Biochemist: The site is a long, mostly helical surface where nonpolar side chains lie among charged ones, so a binder has to cover the former while accommodating the latter. The target is a WXG100 family type VII secretion target from Brachybacterium.

Target sequence: MAKKGMNPDNVRQMAQKINDAADDIMNYYNDAKGKVTDLDWTGEDRDDYVSTFEGDLQQQVQKVQQAAQDLAERADSNAKEQEQASSK

Starting binder, a 94-residue minibinder: SAEEKAMLITATLKPKIYPKFGKLGAVFDRLIELIEELKEDDDEDDEDGKEIRKQVKQIKSARKKLYAILFPLASDSKLEKLADIYEDAQSDDD

Here is the predicted structure of the unmutated complex.
């Protein structure tokens, strides 16, 4: 729901959903990593792909999780400040 | 060659792995949707709206890089559609 007017509860609910999705991304990445390493596949091409998967891809997933957590935290802080400003 | 390597990777991953990649893509899409709702009307425009937009762009870039690693032969538009094709509605997921 749009935040026009004063609706900090909806902003906090969106922040929580964002955090939950970030956790799900990490969980599905770990599941995919297990499946990739479990393949009946050997050789230098496999080792290169797994290295990219565990290096570059893990870094991207971590960046997404961190960015989502930062956005959720900012949204929660802004909702809290809006409530406090209205109360004062 | 790079193309032959990408074809080998695709053939190796497709039978068992691609459905799990679809679940990951579906959650990325949901995350981006949630953040775009927040960005469109958020109260942070007056302080750090530019930084929020930068972080949304980074999340979209990470999704694209993830799919490029997972599907090395796919185009950009196909990478965005692959989450829909491999979504977790399949009962094949343990």
């Amino acid at each position: 729901m749009a935040k026009k007017g004063m609706n900090p509860d909806n902003v906090r609910q969106m922040a929580q959903k964002i955090n939950d999705a970030a956790d799900d991304i990490m969980n599905y990445y770990n599941d995919a990593k297990g499946k990739v390493t479990d393949l009946d596949w050997t050789g230098e091409d496999r080792d290169d792909y797994v290295s990219t998967f565990e290096g570059d891809l893990q870094q991207q997933v971590q960046k997404v999780q961190q960015a989502a957590q930062d956005l959720a935290e900012r949204a929660d802080s802004n909702a809290k400040e809006q409530e406090q400003a209205s109360s004062k | 060659s790079a193309e032959e390597k990408a074809m080998l990777i695709t053939a190796t991953l497709k039978p068992k792995i691609y459905p799990k990649f679809g679940k990951l893509g579906a959650v990325f899409d949901r995350l981006i949707e949630l953040i775009e709702e927040l960005k469109e009307d958020d109260d942070e425009d007056d302080e750090d709206g530019k930084e929020i937009r930068k972080q949304v762009k980074q999340i979209k870039s990470a999704r694209k890089k993830l799919y490029a690693i997972l599907f090395p032969l796919a185009s950009d538009s196909k990478l965005e559609k692959l989450a829909d094709i491999y979504e977790d509605a399949q009962s094949d997921d343990d």

Structural biologist: Every structure and outcome here is a computed prediction, untested by experiment. Each step is compared with the working design, the best binder so far.

Biochemist: Suppose we change the binder's Leu66 to Asp. What happens to binding?

Structural biologist: It is predicted to weaken. Leu66, in the second helix, rests against the target's Leu57, and with aspartate no reliable complex emerges. Burying a carboxylate against leucine is probably too costly, so Leu66 stays.

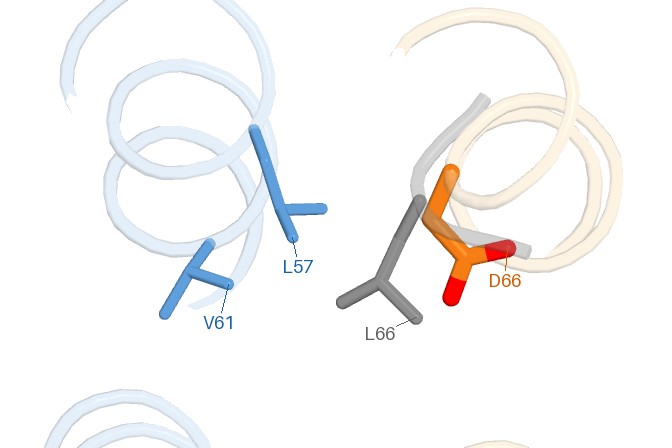
Leu66 to Asp near the target's Leu57 and Val61, with the old side chain gray, the new one orange and target residues blue. These views use one predicted model apiece and draw its polar contacts as dashes; the description keeps to bonds found in a majority of the models.

Biochemist: Is a variant with Lys5 to Glu and Gln55 to Glu a poorer binder?

Structural biologist: Yes, it is predicted to be poorer, with no dependable pose. Lys5, in the first helix, touches the target's Asp45 and pairs with its Asp48, while Gln55, in the second, meets its Ala67 and Leu71. Glutamate could be repelled at one site or poorly solvated at the other. Neither substitution is kept.

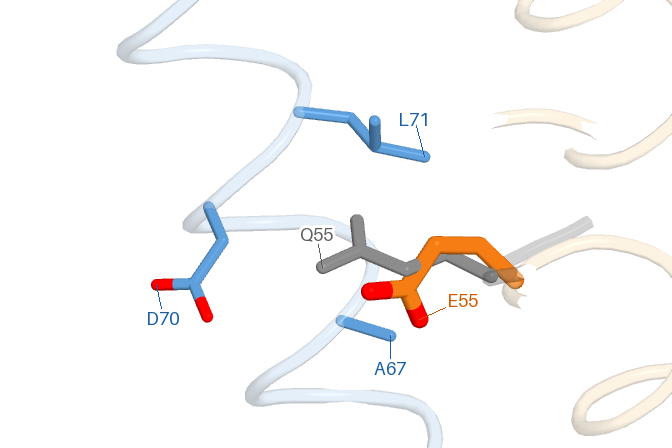
Gln55 to Glu beside the target's Ala67, Asp70 and Leu71.

Biochemist: Does Gln55 to Thr count as a gain in binding?

Structural biologist: Yes, a large predicted gain, and it enters the working design. Threonine keeps both contacts, so a compact, uncharged side chain may simply fit that nonpolar patch better. Further along, the binder's Lys65 and Ile69 pick up the target's Leu57 and Phe53, respectively, although the first helix loses some contacts.

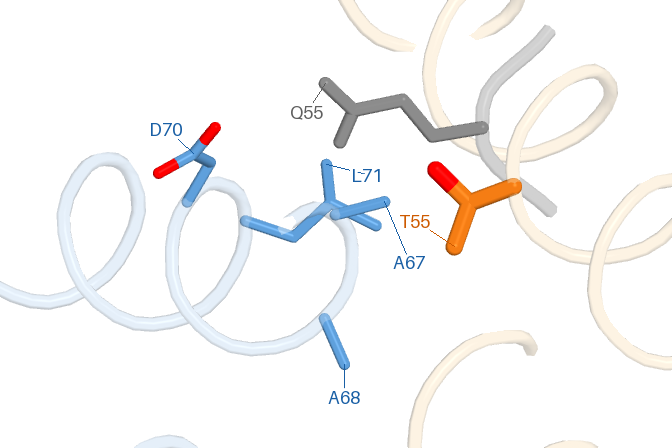
Gln55 to Thr with the target's Ala67, Ala68, Asp70 and Leu71.

Biochemist: Do Lys20 to Ala, Ile59 to Thr and Ile69 to Met together gain or lose affinity?

Structural biologist: They gain predicted affinity, and all are carried forward. Position 20, in the first helix, shifts from the target's Lys35 to its Ala32, perhaps relieving repulsion between lysines. In the second helix, Thr59 still meets the target's Val64. Met69 retains contacts with the target's Tyr49, Thr52, Phe53 and Leu57, including a backbone hydrogen bond to Tyr49. No single substitution can take the credit.

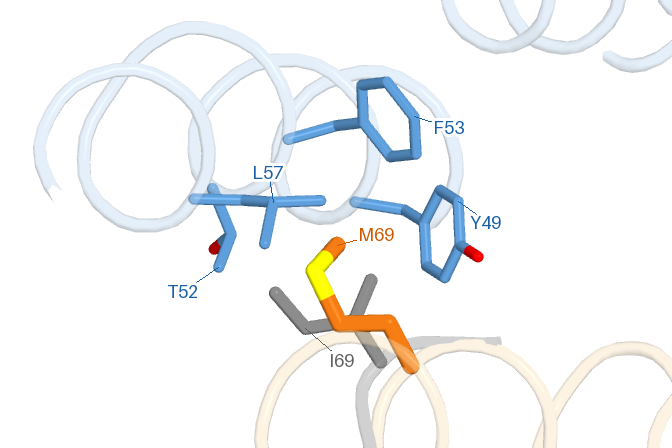
Ile69 to Met among the target's Tyr49, Thr52, Phe53 and Leu57.

Biochemist: Will Glu44 to Gly with Pro72 to Ala engage the target more strongly?

Structural biologist: No, about as strongly in the prediction, so the working design stands. Both are loop positions. Glu44 only grazes the target's Met1, and glycine makes no lasting contact. Neither proline nor alanine at 72 holds the target, so little seems at stake.

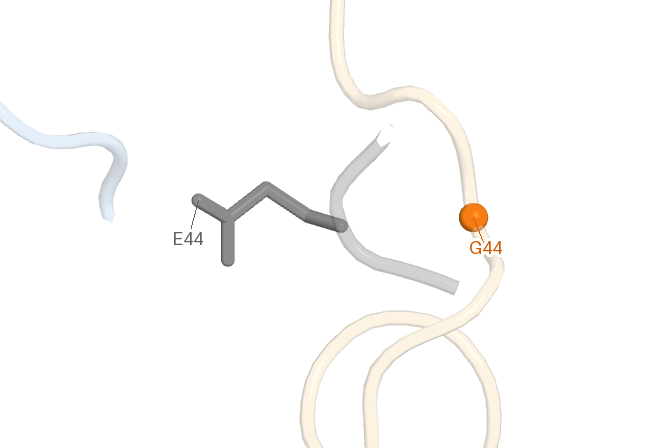
Glu44 to Gly, with the old binder overlaid on the new pose and no target residue near enough to draw.

Biochemist: What if we introduce Thr59 to Ile, Lys65 to Phe and Asp88 to Ala?

Structural biologist: Little change is expected, and none is kept. Either residue at 59 meets the target's Val64. Phe65 gives up the salt bridge to the target's Asp56 and the contact with its Gln60, but adds its Thr52, so packing may offset the lost pairing. Position 88, in the third helix, stays off the interface.

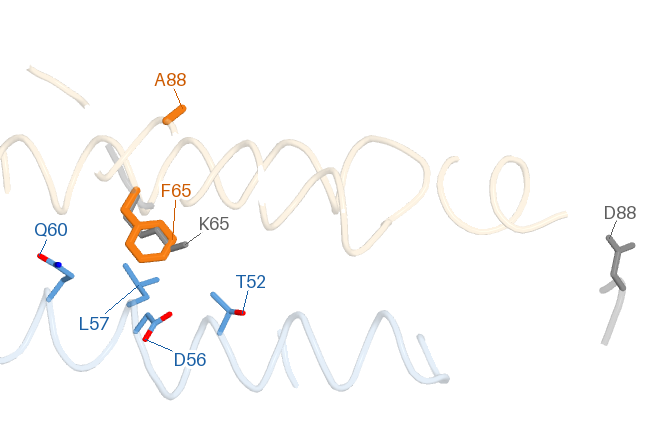
Lys65 to Phe and Asp88 to Ala, with the target's Thr52, Asp56, Leu57 and Gln60.

Biochemist: Do Ala62 to Asn, Leu66 to Met and Leu73 to Phe make a poorer binder?

Structural biologist: Yes, far poorer by prediction, and they are dropped. Asn62, in the second helix, still hydrogen-bonds to the target's Gln60 and adds its Val61, while Met66 stays on its Leu57. In the loop, Leu73 lies against the target's Trp41 and Tyr49, and phenylalanine loses both. That loss is a plausible cause, though crowding at 62 or 66 could also contribute.

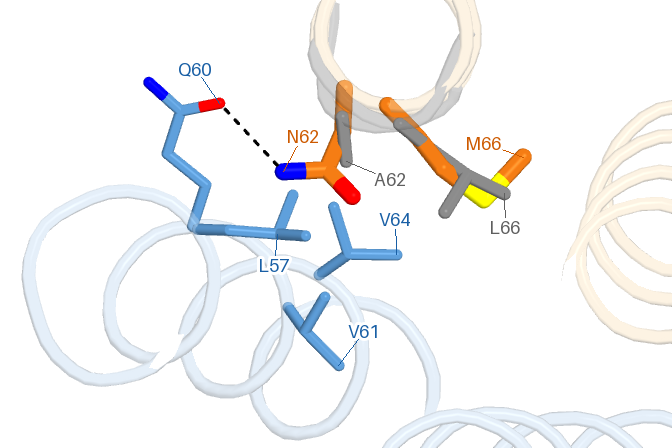
Ala62 to Asn and Leu66 to Met facing the target's Leu57, Gln60, Val61 and Val64.

Biochemist: Should Asp76 to Gln be considered a gain in binding?

Structural biologist: No, it is predicted to be neutral, and Asp76 stays. Neither side chain at this loop position makes lasting contact with the target, so removing the charge probably matters little.

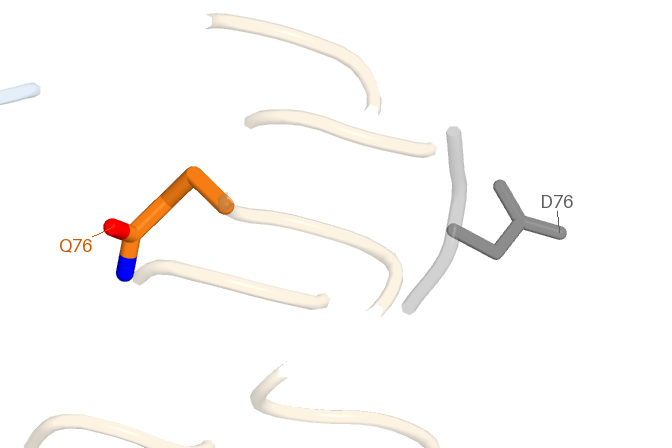
Asp76 to Gln, with the old binder superimposed on the new pose and no target residue within drawing range.

Biochemist: Tell me whether Phe21 to Gln gains or loses affinity.

Structural biologist: It loses predicted affinity, so Phe21 remains. From the first helix, the ring covers the target's Ala32, Val36 and Phe53. Glutamine holds none of them, and the binder's nearby Ile17 and Ala20 lose contacts too. A polar amide seems a poor replacement for that broad nonpolar surface.

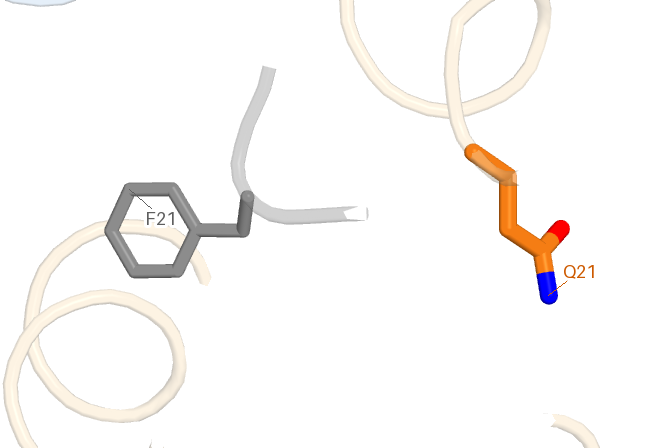
Phe21 to Gln, with the old binder laid over the new pose and no target residue close enough to show.

Biochemist: Will Thr10 to Arg with Ser61 to Thr strengthen the hold?

Structural biologist: No, the modelled hold is about the same, and neither is adopted. Position 10, in the first helix, has no stable partner either way. At 61, in the second, both side chains merely brush the target's Gln60.

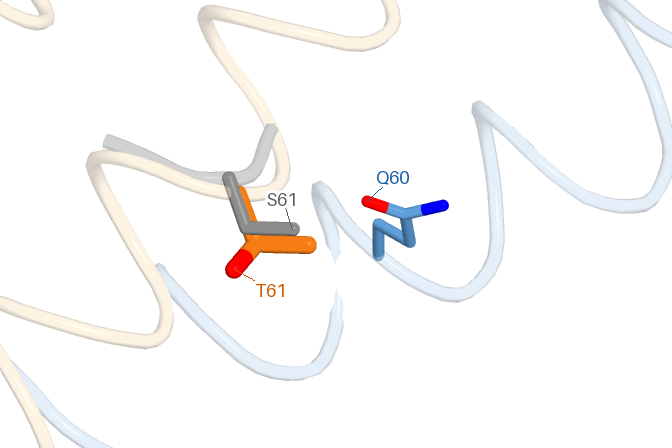
Ser61 to Thr next to the target's Gln60.

Biochemist: Suppose we bring in Leu79 to Phe and Glu87 to Lys. How does binding respond?

Structural biologist: The prediction shows little change, and both are left out. They sit in the third helix without persistent target contacts before or after, so the ring and the reversed charge apparently have nothing to act on.

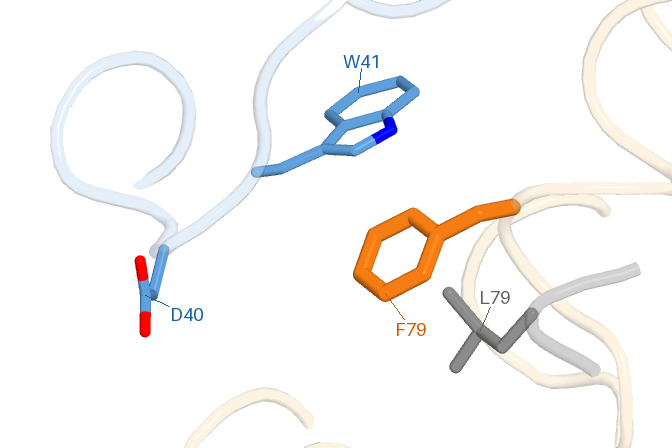
Leu79 to Phe, shown with the target's Asp40 and Trp41.

Biochemist: Is the Leu13 to Lys variant a poorer binder?

Structural biologist: No, it is predicted to be equivalent, and Leu13 stays. This first-helix leucine rests on the target's Leu39, which lysine only skims. That contact may be peripheral enough to spare.

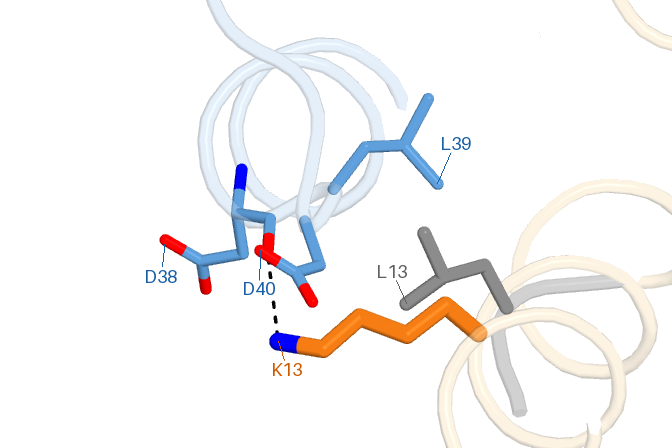
Leu13 to Lys near the target's Asp38, Leu39 and Asp40.

Biochemist: Does Lys65 to Glu count as a gain?

Structural biologist: No, predicted binding is neutral, and Lys65 is retained. The salt bridge to the target's Asp56 becomes a meeting of like charges, yet glutamate still touches its Leu57 and hydrogen-bonds to its Gln60. Since phenylalanine is also tolerated, that salt bridge appears dispensable.

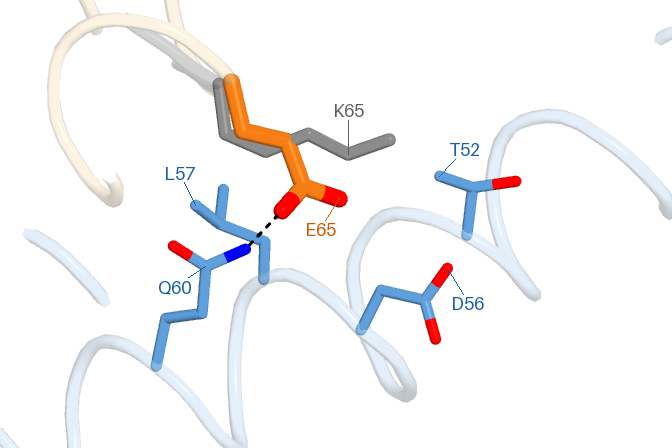
Lys65 to Glu with the target's Thr52, Asp56, Leu57 and Gln60.

Biochemist: Do Asp42 to Met and Glu51 to Arg gain or lose affinity?

Structural biologist: They gain predicted affinity, and both join the working design. Asp42, in a loop, has no lasting partner, whereas methionine lies across the target's Arg74, Ala75 and Asn78. Position 51, in the second helix, moves from the target's Leu71 to its Arg74, despite the like charge. The added packing may explain the gain, but neither substitution is seen alone.

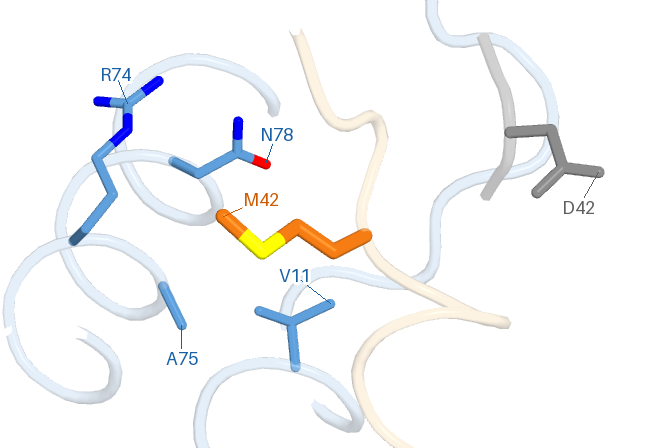
Asp42 to Met by the target's Val11, Arg74, Ala75 and Asn78, with the old binder overlaid on the new pose.

Biochemist: Will Ile9 to Met let the binder engage more strongly?

Structural biologist: No, about equally in the prediction, so Ile9 stays. This first-helix position trades the target's Tyr49 for its Trp41, and one aromatic partner seems about as good as the other.

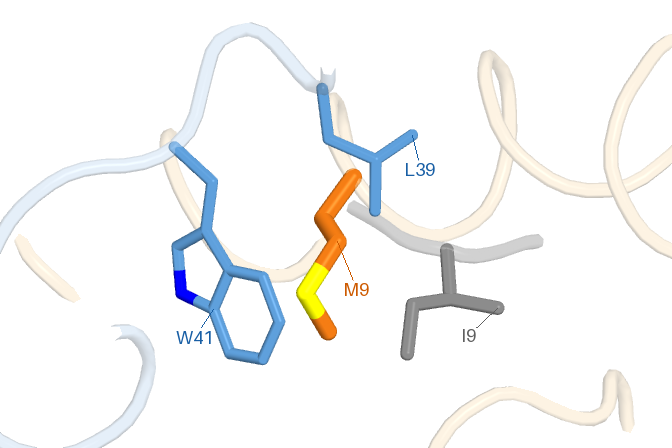
Ile9 to Met beside the target's Leu39 and Trp41.

Biochemist: What happens if we combine Phe21 to Gln, Leu34 to Ile and Lys65 to Glu?

Structural biologist: Binding is expected to weaken, and the set is dropped. Gln21 now hydrogen-bonds to the target's Tyr49 and touches its Phe53, but misses its Ala32 and Val36. Ile34, in the first helix, keeps leucine's contacts with the target's Met14, Lys17 and Ile18, while Glu65 again sits near its Asp56. Given the earlier single substitutions, losing Phe21 is the likeliest cause.

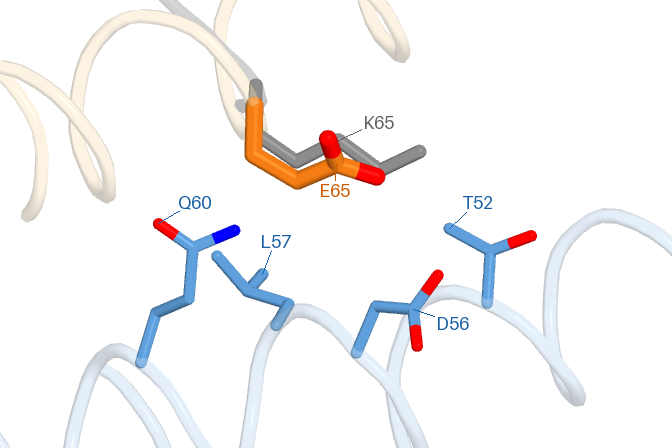
Lys65 to Glu facing the target's Thr52, Asp56, Leu57 and Gln60.

Biochemist: Is a variant with Leu24 to Phe and Asp45 to Tyr a poorer binder?

Structural biologist: Yes, it is predicted to be poorer, and neither is kept. Leu24, in the first helix, nestles against the target's Ile25, Tyr28 and Tyr29. Phenylalanine keeps the tyrosines but exchanges Ile25 for the target's Val61. The binder's loop position 45 has no stable contact either way, so the ring at 24 may fit poorly, though the two effects aren't separated.

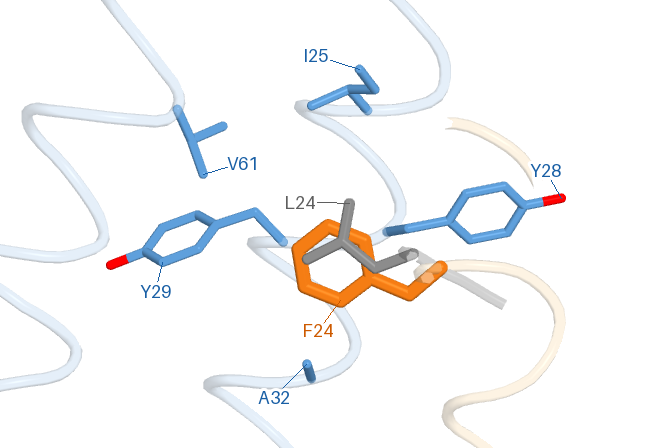
Leu24 to Phe among the target's Ile25, Tyr28, Tyr29, Ala32 and Val61.

Biochemist: Which design comes out best, and what does this target want?

Structural biologist: The best carries Lys20 to Ala, Asp42 to Met, Glu51 to Arg, Gln55 to Thr, Ile59 to Thr and Ile69 to Met, and is predicted to bind far better than the start.

Its sequence: SAEEKAMLITATLKPKIYPAFGKLGAVFDRLIELIEELKEDMDEDDEDGKRIRKTVKQTKSARKKLYAMLFPLASDSKLEKLADIYEDAQSDDD

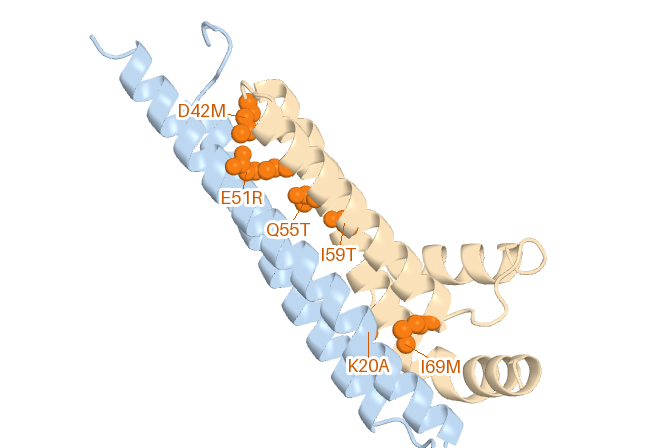
The whole final complex, with the target pale blue, the binder pale orange and side chains that differ from the start as orange spheres.

The predictions favor a long nonpolar face across two binder helices. In the first, Phe21 supplies a ring for the target's Ala32, Val36 and Phe53, while the binder's Leu24, Val27, Leu31, Leu34 and Leu38 follow the target from Tyr29 back to Met14. In the second, they favor compact, uncharged threonine at 55 against the target's Ala67, and a nonpolar residue at 69 between its Tyr49 and Leu57. Methionine at 42, paired with arginine at 51, extends the packing around the target's Arg74.

They disfavor aspartate at binder position 66, glutamine at 21, and glutamates at 5 and 55 together. Larger side chains at 24, 62 and 73 deserve caution, though those appear only in combinations. Charge at 13 and 65 is forgiving, and the third-helix substitutions offer no predicted gain.